# Designing a nanobody against a heme NO-binding domain protein

The target was a heme NO-binding domain-containing protein from Alteromonadaceae.

Target sequence: MKGIIFQKLEMFVEQTWSEELWDELLLECNPKSGGAYTANALYDDNEFFQLVTSLCEKQGLEMVAAQRAFGQWLFAELLKMTPHDISGYTTTFSFLEAVENIVHVEVLKIHQDAVLPSFEFLEHSETHMKMVYRSPRQLCYFCEGLIEALAKHLNENISVRQIECEHEGHERCVLQLDRL

Starting nanobody, numbered sequentially along the chain: DVQLVESGGGLVQPGGSLRLSCAASGRTKGIEITGWFRQAPGKEREFVVAINLVGFEYDAVSLEGRFTISRDNAKNTVYLQINSLRPEDTAVYYCASSREVSVYEIRTDGGYDYWGQGTLVTVSS

All structures and effects on binding described here were computed and have not been tested by experiment.

## V103Y

The CDR3 variant V103Y was set against the starting design, the initial reference, and its predicted binding was indistinguishable. Valine had packed on target R161, whereas tyrosine lay against R68, E148 and V160. The larger side chain found different partners without evident benefit and was not retained.

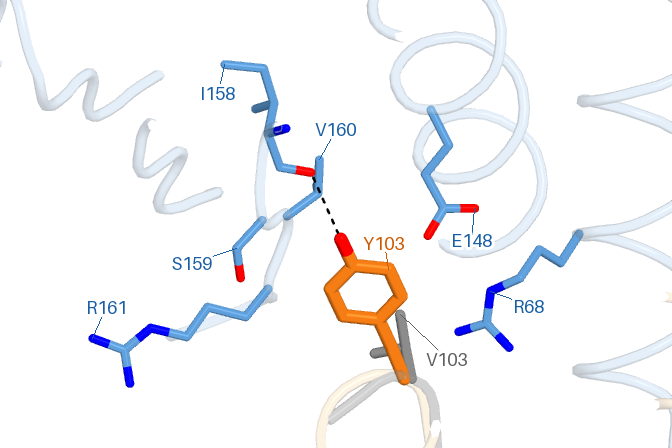
V103Y near target R68, E148, V160 and R161, with the old side chain gray, the new one orange and target residues blue. The close-ups each come from a single predicted structure, whose polar contacts are dashed; the text follows the consensus of the predictions, so the two can differ.

## D59W

According to the prediction, the CDR2 variant D59W bound much like the reference, which stayed in place. Aspartate had formed a salt bridge with target K152, while tryptophan only grazed K152 and N157. The ion pair therefore appeared dispensable.

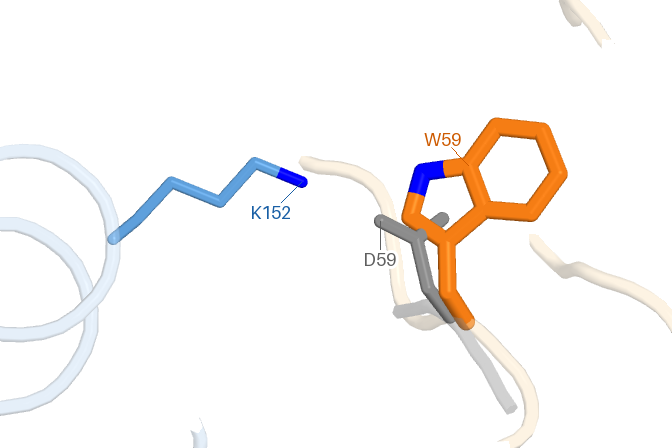
D59W beside target K152.

## F56V and Y104M

Predicted binding under F56V in CDR2 and Y104M in CDR3 was severely impaired, and both were discarded. Binder F56 had rested on target Q72, E148, A149 and K152, while Y104 had packed on R161 and hydrogen-bonded to the Q162 backbone. With both rings removed, the complex could not be modeled reliably, and the loss could not be assigned to either substitution.

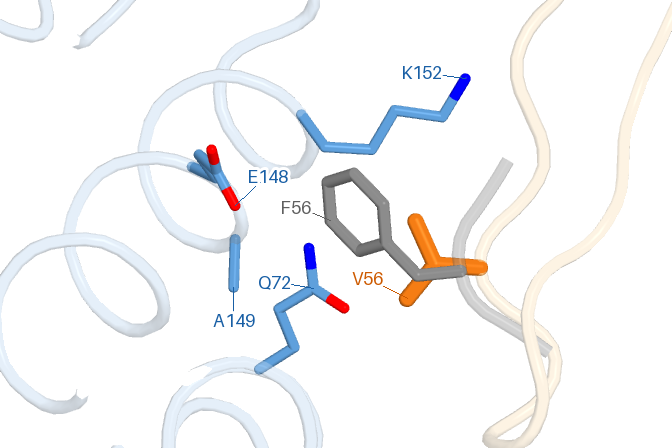
F56V among target Q72, E148, A149 and K152.

## Y104W

Set against the reference, Y104W showed comparable predicted binding and was not adopted. Tryptophan kept the packing on target R161 but lost the hydrogen bond to Q162, and binder D59 lost its salt bridge. New contacts may have compensated: binder Y58 hydrogen-bonded to target E148, and binder V101 and V103 engaged target R68.

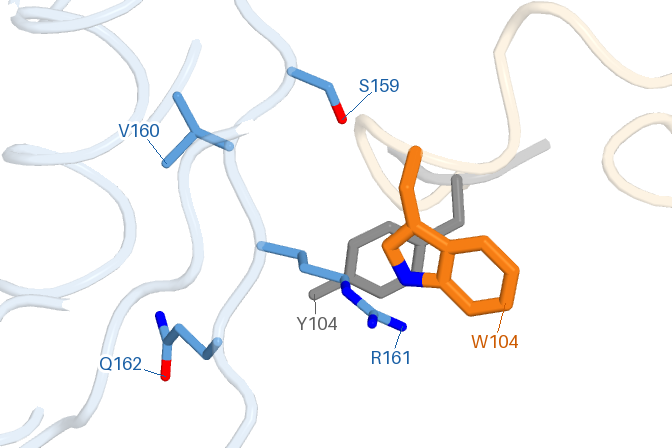
Y104W near target S159, V160, R161 and Q162.

## V101N

The prediction had the CDR3 variant V101N binding better, and it became the reference. Valine had made no stable target contact, and asparagine only brushed R68. Elsewhere, binder E32 gained a hydrogen bond to the target E62 backbone, and binder V103 packed on R68. The benefit may thus have been indirect, arising from how the loops settled.

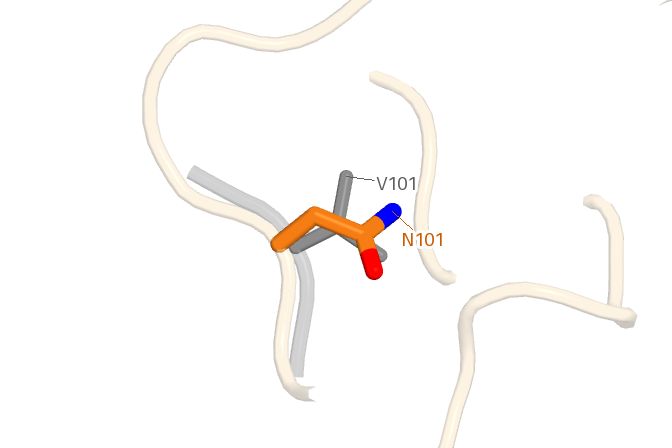
V101N, with no target residue near enough to be drawn.

## R107L

Modeled binding under R107L, in CDR3, was impaired, so arginine stayed. Its long side chain had packed on target L180, which leucine scarcely reached. Reach apparently counted for more than hydrophobicity at this loop residue.

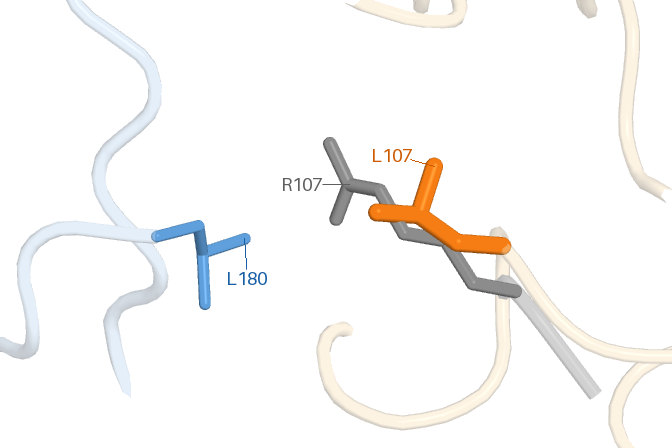
R107L beside target L180.

## Y104F

Compared with the reference, Y104F was predicted to be inferior and was dropped. Phenylalanine still packed on target R161 but lacked the hydroxyl to bond with the Q162 backbone. Tryptophan had lost that bond without penalty in the earlier background, perhaps because it brought compensating contacts, which phenylalanine did not.

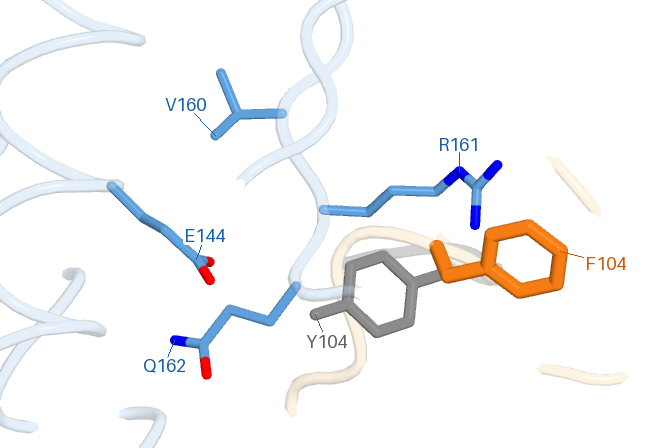
Y104F near target E144, V160, R161 and Q162.

## R107V

According to the prediction, R107V bound far worse than the reference, and it was rejected. The short, branched valine lost arginine's packing on target L180 and found no lasting replacement, again suggesting a need for length.

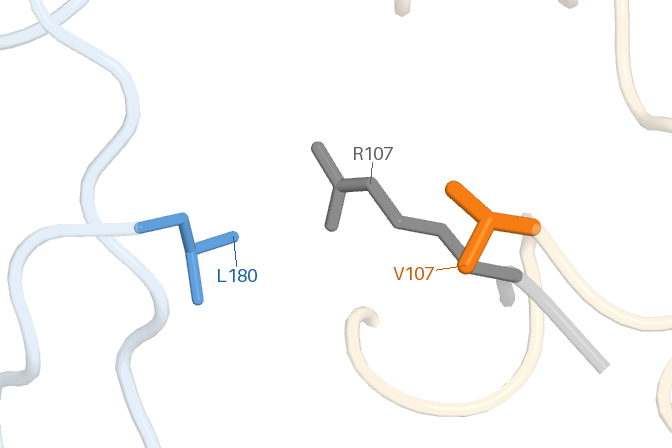
R107V with target L180.

## K29Q

Predicted binding under K29Q, in CDR1, was preserved, and the reference was unchanged. Glutamine kept lysine's hydrogen bond to the target K58 backbone but not its packing on target Q59. The backbone bond between binder G30 and target Q59 also lapsed. Neither those contacts nor the positive charge seemed essential.

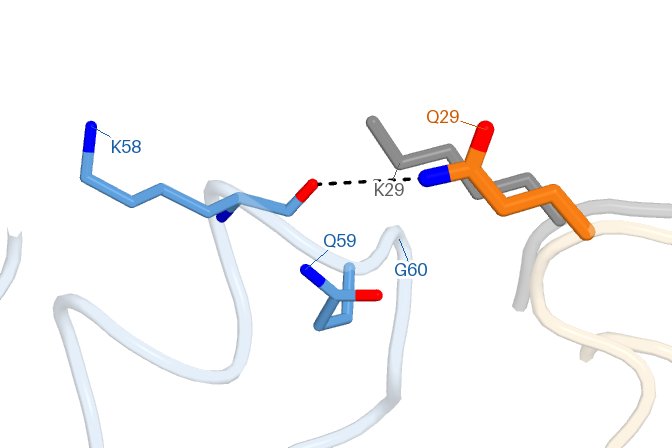
K29Q near target K58, Q59 and G60.

## E57A and D59N

The CDR2 variant combining E57A and D59N was indistinguishable from the reference in predicted binding and was not kept. Binder residue 57 bonded to target K152 through its backbone, which alanine did equally well. Binder D59 only grazed K152 in this reference, as did asparagine, while binder E32 gained packing on target E62. Neither acidic side chain appeared necessary.

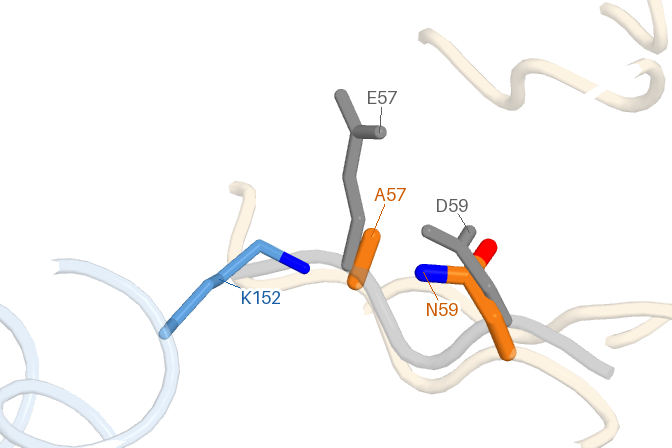
E57A and D59N beside target K152.

## N52M

By prediction, the CDR2 variant N52M bound much worse than the reference and was set aside. Asparagine had hydrogen-bonded to target Q72, whereas methionine made only glancing contact with Q72 and R68. Neighboring binder L53 also lost its packing on target A69, and a new bond from binder Y58 to target E148 did not make up the deficit. The site seemed to suit a compact polar group.

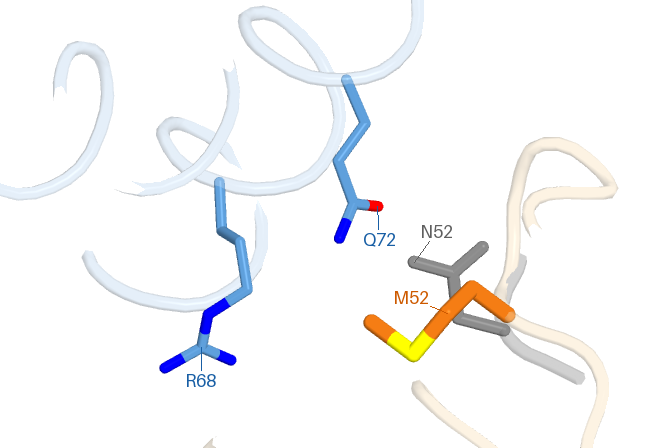
N52M near target R68 and Q72.

## V103S

Computed binding under V103S was improved, and this design became the reference. Valine had packed on target R68. Serine instead hydrogen-bonded to target E148 and the V160 backbone, packing against both residues. Binder Y58 also bonded to and packed on E148, while binder E32 exchanged its bond to target E62 for a salt bridge with R68. Tyrosine at 103 had reached E148 and V160 without such bonds, so a small, well-placed hydroxyl probably mattered more than bulk.

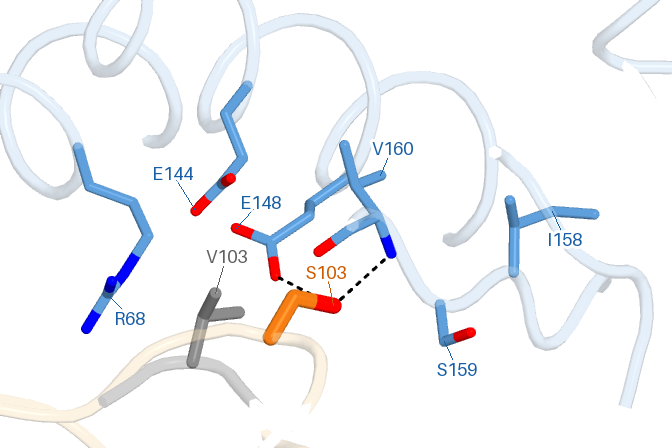
V103S near target R68, E144, E148 and V160.

## R107S

Set against the reference, R107S had inferior predicted binding and was discarded. Arginine's contact with target L180 disappeared, as did the packing of binder S103 on target V160. Every shorter replacement had now weakened the L180 contact, although the contacts did not explain why valine cost the most.

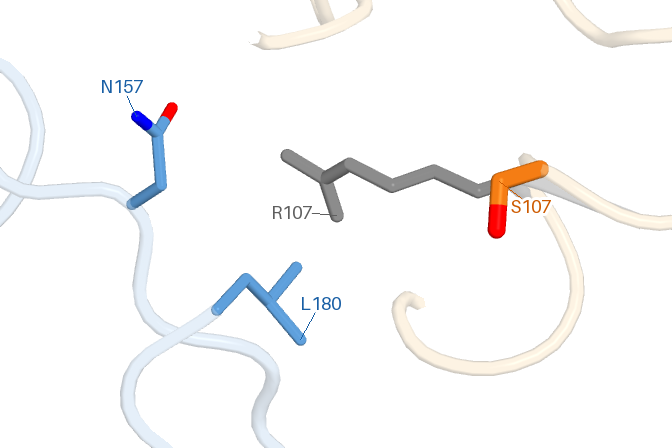
R107S near target N157 and L180.

## S102D

According to the prediction, the CDR3 variant S102D bound no differently from the reference, and serine stayed. Serine had lightly touched target R68 and E144, and aspartate brushed R68 without forming a salt bridge. Binder E32 lost its own bridge to R68, and binder S103 lost its packing on target E148 and V160. Why these losses were tolerated was unclear.

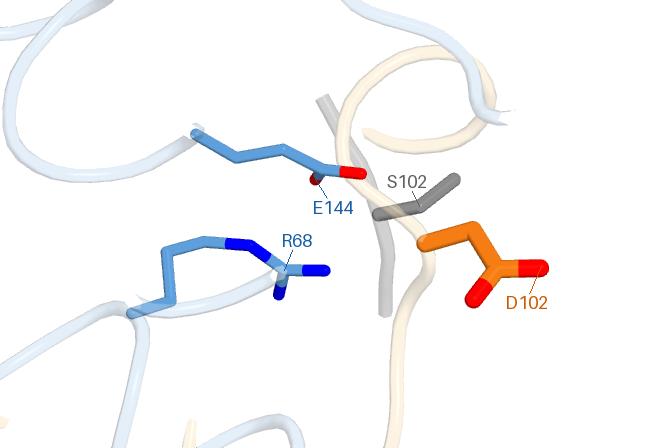
S102D near target R68 and E144.

## F56G

Modeled binding under F56G was severely impaired, and the design was rejected. Glycine kept none of the ring's contacts with target Q72, E148, A149 and K152, and binder Y58 stopped packing on E148. This single substitution implicated F56 as an anchor, consistent with the earlier double variant. Its ring probably covered the alanine and the aliphatic stems of the polar residues.

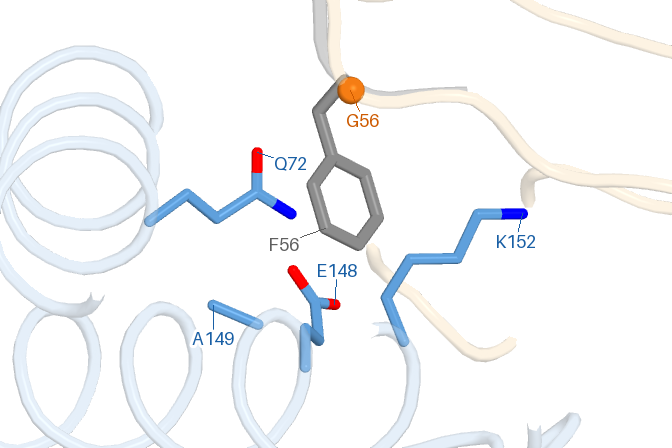
F56G among target Q72, E148, A149 and K152.

## V54I and R99Y

The variant carrying V54I in CDR2 and R99Y in CDR3 was predicted to be superior and became the reference. Isoleucine kept valine's packing on target F12 and A69 and extended it to Q72 and W73. Tyrosine, like arginine, only skimmed target E62 and A65. Binder E100 gained packing on target V64, while binder D59 lost a salt bridge to K152 that had re-formed in the previous reference. Better filling of a largely hydrophobic patch was a plausible cause, but neither substitution was tested alone.

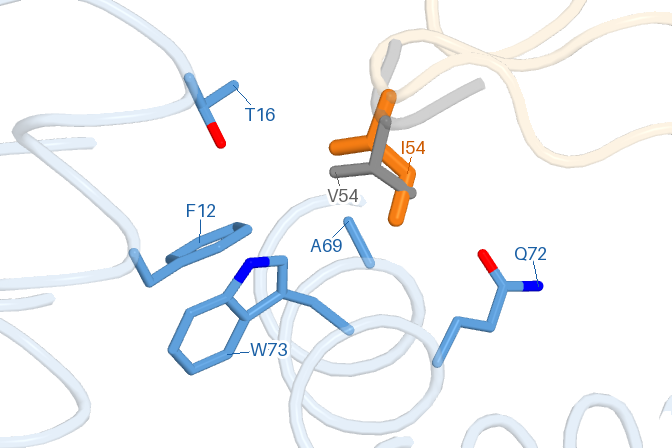
V54I among target F12, T16, A69, Q72 and W73.

## D59Q

The prediction placed D59Q level with the reference, and it was not adopted. Aspartate had grazed target K152 and N157, and glutamine grazed only N157. Binder R107 lost a hydrogen bond to N157 at no apparent cost. Binder position 59 again seemed permissive.

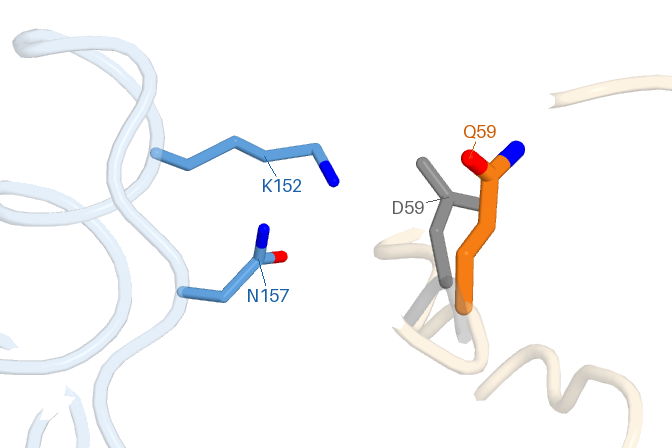
D59Q near target K152 and N157.

## G30N

Predicted binding under G30N, in CDR1, was greatly impaired, so glycine remained. Asparagine packed on target G60 in place of glycine's backbone bond to target Q59, and binder E100 lost contact with target V64. Since K29Q had shed the same bond harmlessly, the likelier cause was crowding or the loss of a backbone conformation that glycine permits.

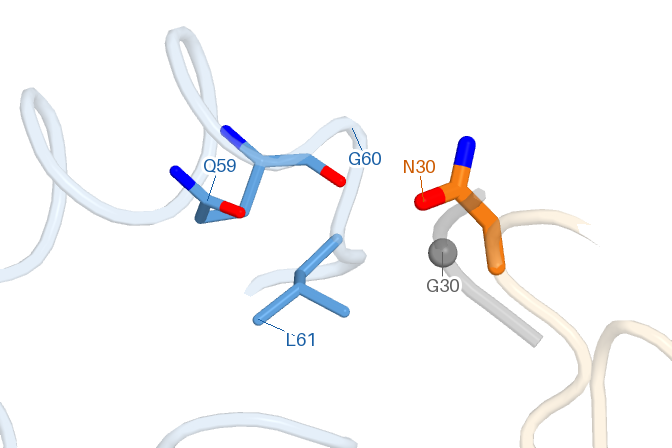
G30N near target Q59, G60 and L61.

## The resulting design

The best design carried V54I, R99Y, V101N and V103S. It was predicted to bind far better than the starting nanobody, with a confidently modeled interface.

Final sequence: DVQLVESGGGLVQPGGSLRLSCAASGRTKGIEITGWFRQAPGKEREFVVAINLIGFEYDAVSLEGRFTISRDNAKNTVYLQINSLRPEDTAVYYCASSYENSSYEIRTDGGYDYWGQGTLVTVSS

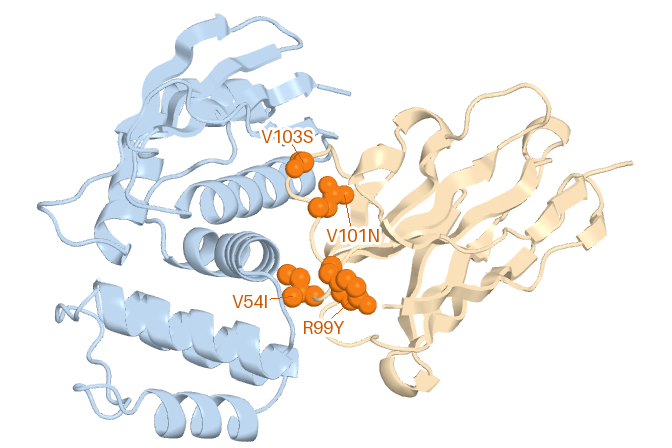
The final complex, with the target pale blue, the binder pale orange and the substituted side chains as orange spheres.

## What the predictions favored

CDR2 supplied the core of the interface, against the target's helices. The predictions favored a compact hydrogen-bonding side chain at binder position 52 for target Q72, and an aromatic ring at 56 over Q72, E148, A149 and K152. Aliphatic residues at binder 53 and 54 covered target F12, W17, A69 and W73, with isoleucine at 54 favored in combination with tyrosine at 99. Binder Y58 bonded to target Q72 and E148.

In CDR3, the predictions favored small polar residues at 101 and 103, tyrosine over phenylalanine at 104, and arginine at 107 to reach target L180 and N157. Residues 103 and 104 made no clear contacts in the final model, so their direct roles were less certain. In CDR1, glycine was preferred at 30, beside target Q59 and G60.

Binder positions 29, 57, 59 and 102 tolerated the changes of charge tried. The changes to avoid, by prediction, were removing the ring at 56, putting methionine in place of the amide at 52, shortening 107 and adding a side chain at 30.